# Swapping nanobody side chains against Rhodovulum YgiN

The target is the quinol monooxygenase YgiN from Rhodovulum. The site is a set of strands carrying aromatic and polar side chains, with an acidic loop alongside.

Target sequence: MGVILSGYFKVPPAHLEDIRAALPRHIRLSRGEPGCLCFDITEDPDQPGLFNVYEEFTDAEALRAHRRRCDASAWAEVSHGIQRHYTVTGLAP

Starting nanobody (VHH): QVQLVESGGGLVQTGDSLRLSCAASGRTSIINTMGWFRQAPGKERELVAAIILKYGATYYADFAKGRFTISRDNAKNMLYLRMSSLKPEDTAVYYCAAIRLYPLDGGPEEYDYWGQGTQVTVSS

In silico complex, binder last:
């Protein structure tokens, strides 16, 4: 029973180069986490600063562990204040 | 530019099944999520189901769960909605819609491209 997070985030032009530079490491570290089944972030080819996100985890615990790691990481600093628009599915009562 | 054309609507009886199709054409490489919406007379357009084309991840409105199935054929640029156990409450115009973003439970305001709609009428 997997948990899926999907959606997008928008990056203001002033922060775009920093986000682009930080993304490869963020993706690599996330993909290495226990319980991460898929972790894709792709910038829209026609709309700079618009990034589509698809993440899949084995369960809600894996997603929570991922968020804790991110909050303590360089990614949290770089991505502070960006607007995120996500749907999370697969969270059972 | 992306064009969406629905087909497969019609008049059916309670309990029947029906399959809607949506053909996408034009610059289809820019669309990432497709969905089906419906609008009954005097009501607002509401999400029925959505699918992320690349991953196949789906979302269903509560009324559709267990009765409707969204699917796609990426090679043919086709989206489908298989509806079973149809009820008079399912009577509506059904619309195919598409966006370049990945949100699965988005409302109609989030979708950029729309078909003309196909009428489904379910009689008692």

Every complex described here is a computed model, so both structures and binding outcomes are predictions rather than measurements. Numbering runs sequentially along each chain, with no antibody scheme.

At the start, the binder's CDR3 lies along target S6, G7, Y8 and N52 and reaches loop residues D44 and D46. CDR2 covers target C38, D40 and Y54, while CDR1 meets D46. Each round applies swaps to the template, meaning the best design so far.

## Round 1: R27->Y

Binder R27, in CDR1, forms a salt bridge with target D46. The variant will presumably bind on par with the template, which stays. Tyrosine only grazes D46, suggesting that this salt bridge contributes little.

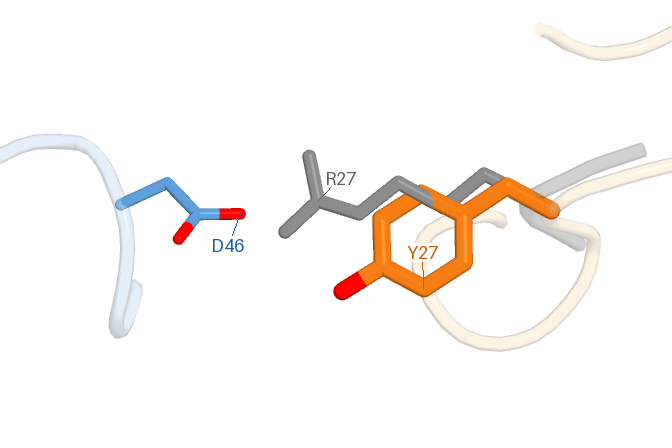
R27->Y beside target D46, with the old side chain gray, the new one orange and the target blue. Throughout, dashed lines are the polar contacts of just the one model drawn; some don't hold up in repeat predictions, and the text doesn't count them.

## Round 2: I52->L

Binder I52, in CDR2, rests against target Y54. The predicted hold is neither tighter nor looser, so the swap is dropped. Leucine keeps that contact, as suits a similar hydrophobic side chain. Binder A57 shifts from target Y54 to I4, and binder L104 gains a backbone hydrogen bond to target T87.

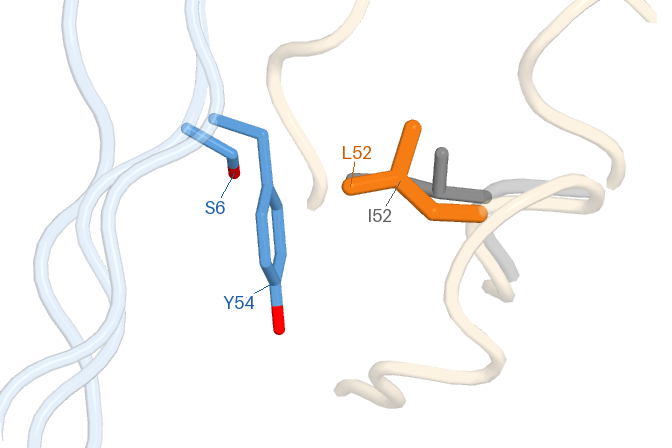
I52->L with target S6 and Y54.

## Round 3: D112->A

Binder D112, in CDR3, has no lasting contact with the target. No change in binding is predicted, and the template stands. Alanine makes no steady contact either, so the charge seems dispensable. Elsewhere, binder L104 settles against target T87.

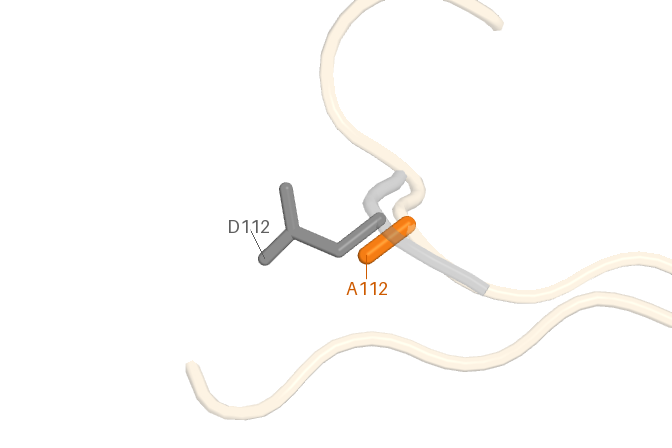
D112->A, with no target residue near enough to draw.

## Round 4: L101->D

Binder L101, in CDR3, sits against target Y8 and L50. This variant is expected to bind far more weakly than the template and is discarded. Modelling gives no reliable placement, so there are no new contacts to inspect. A likely cause is the cost of stripping water from a carboxylate to put it on a hydrophobic patch.

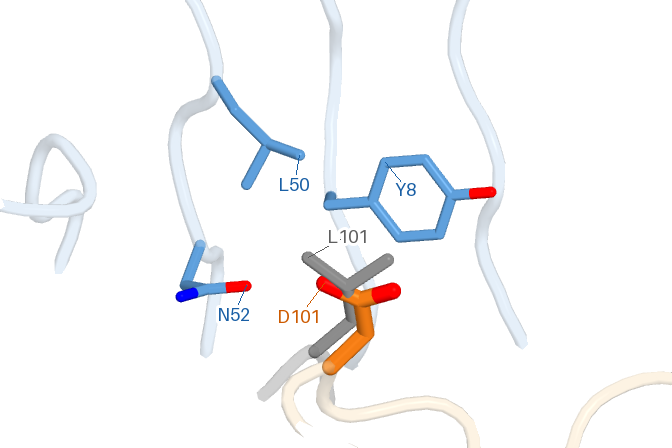
L101->D with target Y8, L50 and N52.

## Round 5: I30->T

Binder I30, in CDR1, only brushes target D46. The modelled grip is about the same, and isoleucine stays. Threonine is equally peripheral, which probably explains why adding a hydroxyl matters so little.

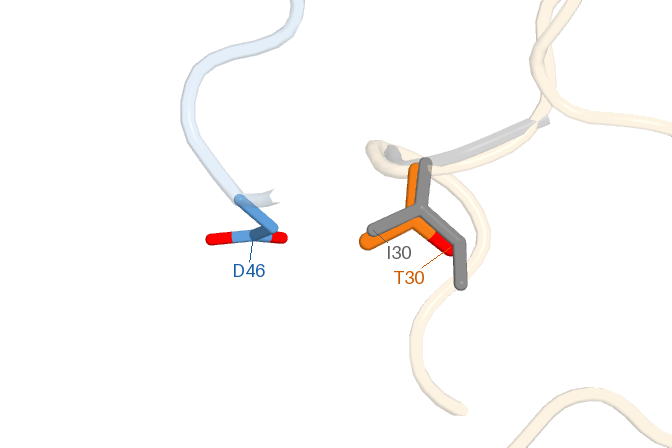
I30->T near target D46.

## Round 6: Y55->V

Binder Y55, in CDR2, lies against target C38, D40 and Y54 and hydrogen-bonds to D40. The prediction is a large decrease in binding, so the template keeps tyrosine. No dependable complex emerges. Valine has neither the ring's reach nor its hydroxyl, and either loss could matter.

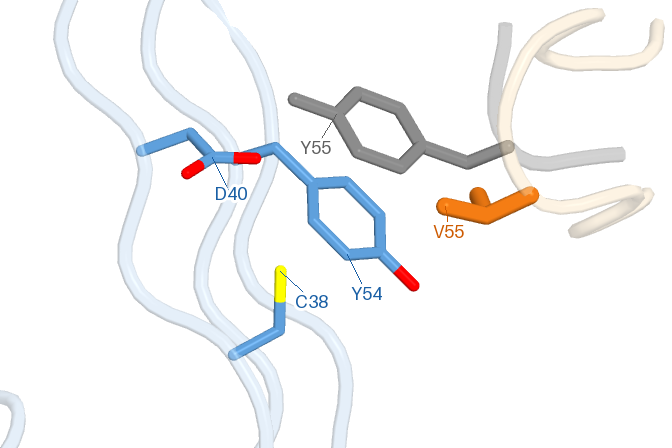
Y55->V with target C38, D40 and Y54.

## Round 7: I30->K + R100->N + L101->W

Binder I30 skims target D46, and binder L101 contacts target Y8 and L50. In CDR3, R100 forms salt bridges with target D44 and D46 and a backbone hydrogen bond with N52. The variant is predicted to bind far more weakly, and no swap is kept.

The binder cannot be placed with confidence. Losing the positive charge beside the acidic loop could be responsible, as could crowding by tryptophan, but this round cannot separate the swaps.

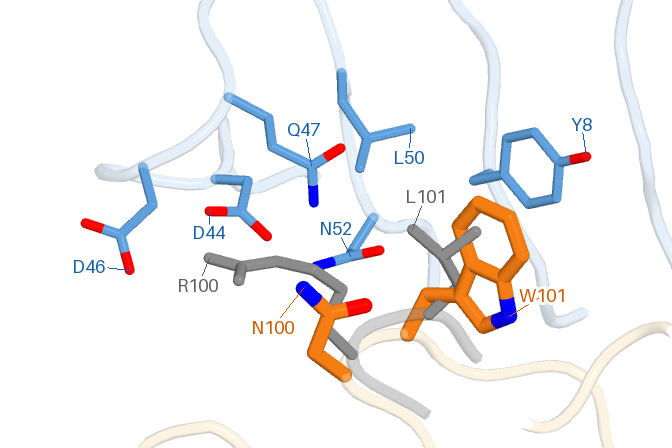
R100->N + L101->W with target Y8, D44, D46, Q47, L50 and N52.

## Round 8: P103->V

Binder P103, in CDR3, leans on target Y8. The computed hold is tighter, and V103 enters the template.

Valine still meets Y8, while its neighbors rearrange. Binder R100 gains packing against target D44 and Q47 but loses its D46 salt bridge, and binder Y102 loses its packing and backbone hydrogen bond with target S6. Removing proline's backbone constraint may let the loop settle more comfortably.

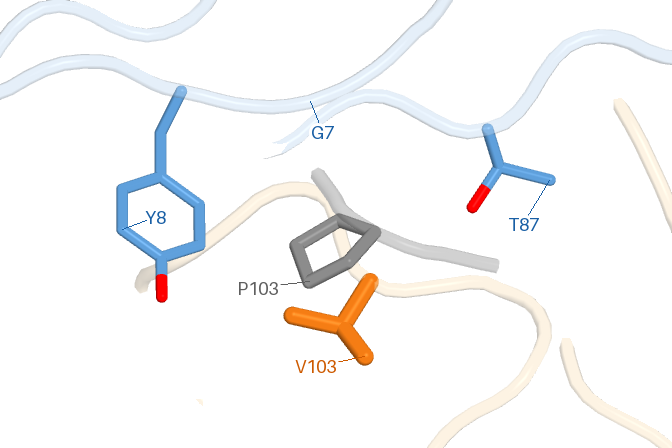
P103->V with target G7, Y8 and T87.

## Round 9: E110->H

Binder E110, in CDR3, makes no consistent target contact. Predicted binding increases, so H110 is carried forward.

Histidine has no steady partner either, although binder D105 recovers the hydrogen bond and packing with target T87 seen at the start. The contacts offer no direct explanation. Removing a negative charge might help against an acidic site, but doing so at position 112 makes no apparent difference.

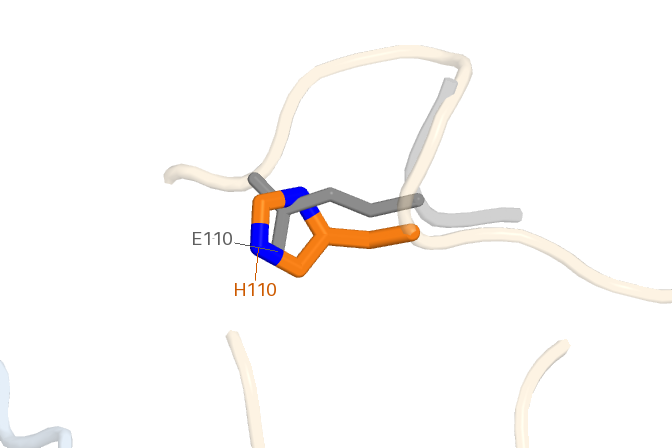
E110->H, with no target residue within drawing range.

## Round 10: Y102->I

In the template's CDR3, Y102 lies across target G7, N52, V53 and Y54, with backbone hydrogen bonds to G7 and N52. The variant is expected to bind about as well as the template, which is unchanged.

Isoleucine contacts target S6, G7 and N52 and keeps the backbone bond to N52. Binder R100 regains its salt bridge to target D46 while losing packing on D44, Q47 and L50. Position 102 may depend more on its backbone and general bulk than on an aromatic ring.

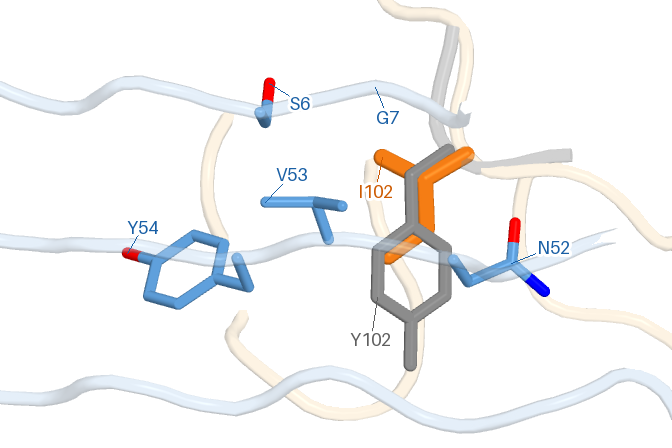
Y102->I with target S6, G7, N52, V53 and Y54.

## Round 11: I30->T

In the updated template, binder I30 still just reaches target D46. The predicted hold is no tighter or looser, and the swap is left out. Threonine again makes only glancing contact, consistent with a position on the rim.

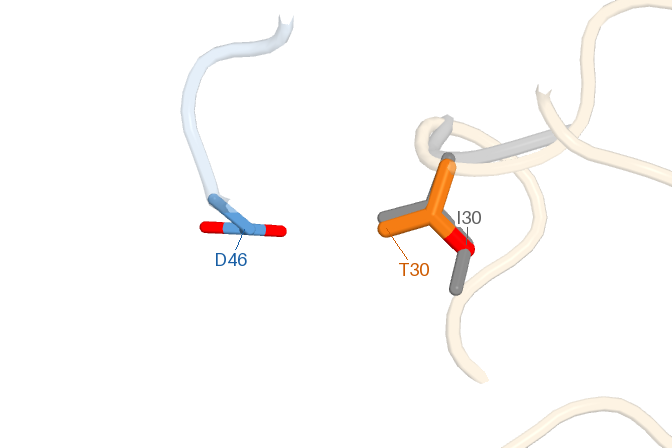
I30->T alongside target D46.

## Round 12: I52->K

Binder I52 presses against target Y54. Computed binding drops sharply, so lysine is not adopted. There is no trustworthy pose to examine. Since leucine is tolerated here, the likely trouble is a long, charged side chain in a spot suited to hydrophobic packing.

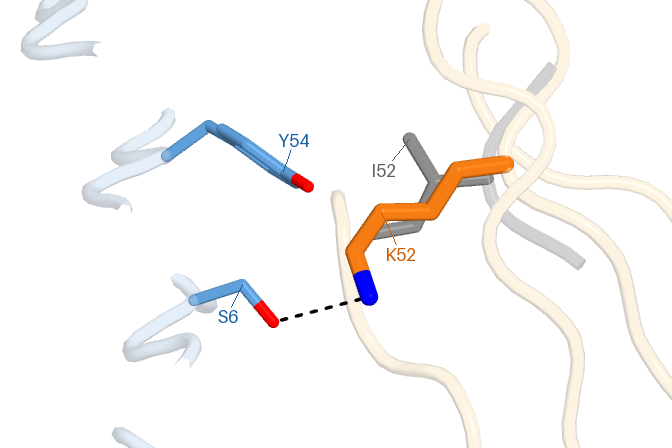
I52->K with target S6 and Y54.

## Round 13: N32->Q + Y55->I + D105->S

Binder N32, in CDR1, grazes target N52, and binder Y55 engages target C38, D40 and Y54. In CDR3, D105 touches and hydrogen-bonds to target T87. The variant is expected to bind far more weakly than the template and is set aside.

No convincing bound arrangement appears. Losing Y55 is a reasonable suspect given round 6, though the other swaps may contribute.

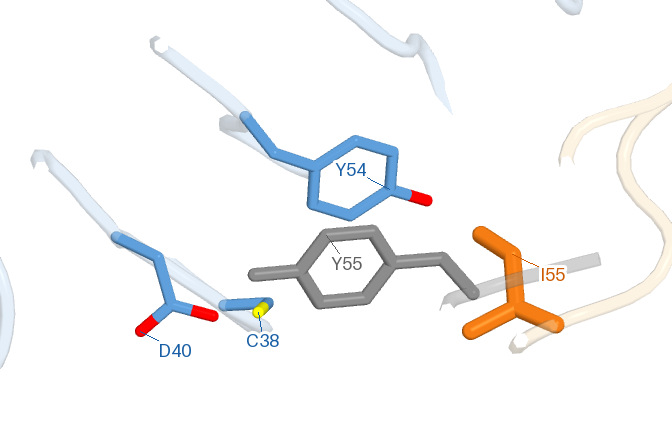
Y55->I with target C38, D40 and Y54.

## Round 14: L101->F

Binder L101 nestles against target Y8 and L50. The modelled hold is looser, so leucine stays.

Phenylalanine reaches the same partners, but neighboring contacts shift. Binder R100 trades packing on target Q47 and L50 for a D46 salt bridge, and binder Y102 trades packing on target G7 for a backbone hydrogen bond to S6. The larger ring probably nudges the loop out of its preferred fit, so hydrophobicity alone seems insufficient.

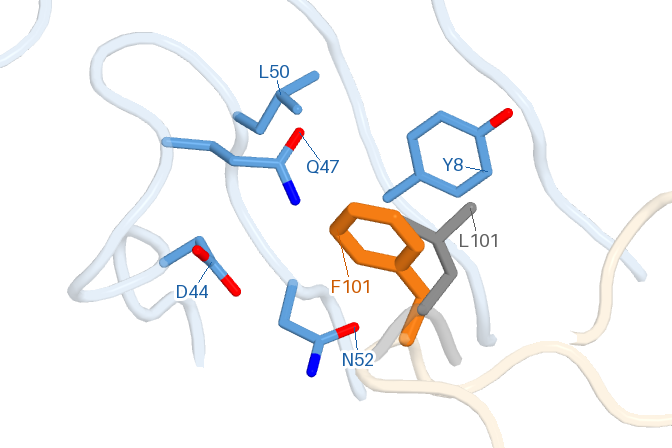
L101->F with target Y8, D44, Q47, L50 and N52.

## Round 15: I30->L + Y55->I + L101->I

Binder I30 brushes target D46, binder Y55 covers target C38, D40 and Y54, and binder L101 meets target Y8 and L50. The prediction is a steep decrease in binding, and the template stands.

Binder L30 has no steady contact. I55 still touches target D40 and Y54 but loses C38 and the D40 hydrogen bond, while I101 keeps only target Y8. Binder Y102 and V103 also let go of target G7 and Y8, respectively.

New polar contacts appear, from binder S29 to target D46 and from binder K54 to target D40 and T42. They apparently cannot offset the losses across CDR2 and CDR3, though no single swap can be blamed.

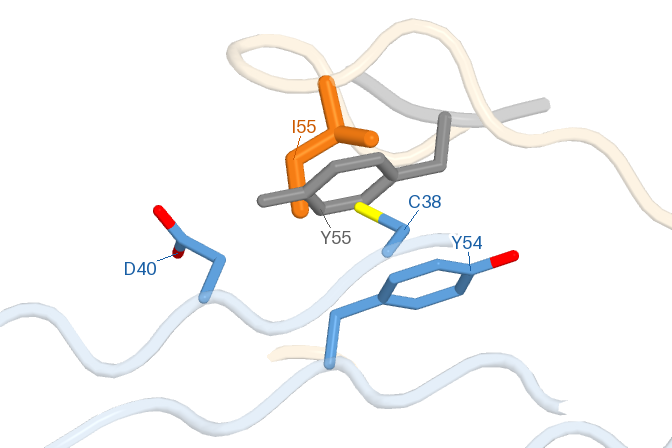
Y55->I beside target C38, D40 and Y54.

## Round 16: I52->L + I99->S + D105->T

Binder I52 contacts target Y54, I99 in CDR3 has no regular target partner, and binder D105 touches and hydrogen-bonds to target T87. The variant is predicted to bind more strongly and becomes the template.

L52 keeps the packing on target Y54, S99 makes no steady contact, and T105 keeps the hydrogen bond to target T87. Binder H110 now rests on target Y8, and binder R100 regains its salt bridge to target D46 while losing packing on D44. Binder Y55 and A57 lose contact with target C38 and Y54, respectively.

I52->L alone is neutral on the earlier template, which hints at a role for the CDR3 swaps or the combination, but nothing isolates the cause.

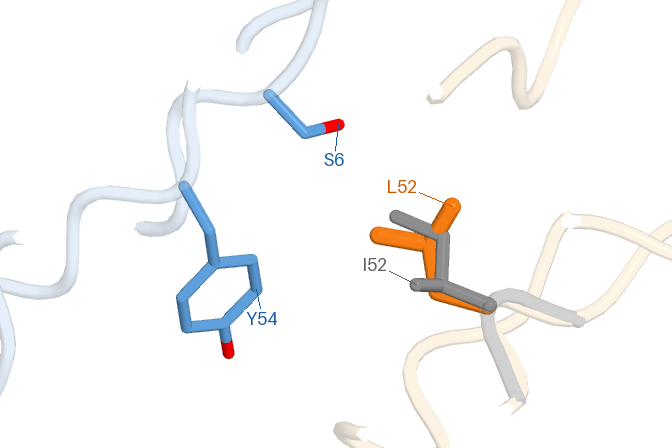
I52->L beside target S6 and Y54.

## The final design and what the predictions favor

The best design carries I52->L + I99->S + P103->V + D105->T + E110->H. It is predicted to bind far better than the starting nanobody, with a confidently modelled interface.

Final sequence: QVQLVESGGGLVQTGDSLRLSCAASGRTSIINTMGWFRQAPGKERELVAAILLKYGATYYADFAKGRFTISRDNAKNMLYLRMSSLKPEDTAVYYCAASRLYVLTGGPEHYDYWGQGTQVTVSS

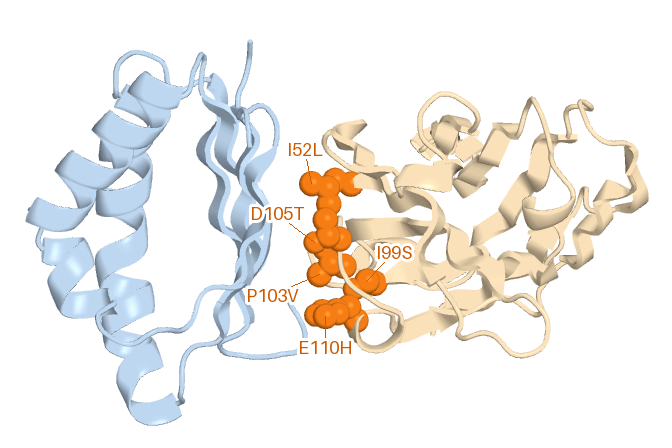
The whole final complex, with the target pale blue, the binder pale orange and side chains that differ from the start as orange spheres.

In CDR2, the predictions favor isoleucine or leucine at 52 against target Y54, and tyrosine at 55 to combine packing with a hydrogen bond to target D40. Binder K54 adds a salt bridge to D40 in the final model.

In CDR3, they favor leucine at 101 against target Y8 and L50, valine over proline at 103, and histidine over glutamate at 110. Binder R100 complements the acidic loop, though it is never swapped alone. Position 102 accepts tyrosine or isoleucine, both keeping the backbone bond to target N52, and aspartate or threonine at 105 can hydrogen-bond to target T87.

Binder positions 27, 30 and 112 tolerate the single swaps tried. The swaps to avoid, according to the models, are lysine at 52, a small branched replacement for Y55, and aspartate or a bulky aromatic at 101.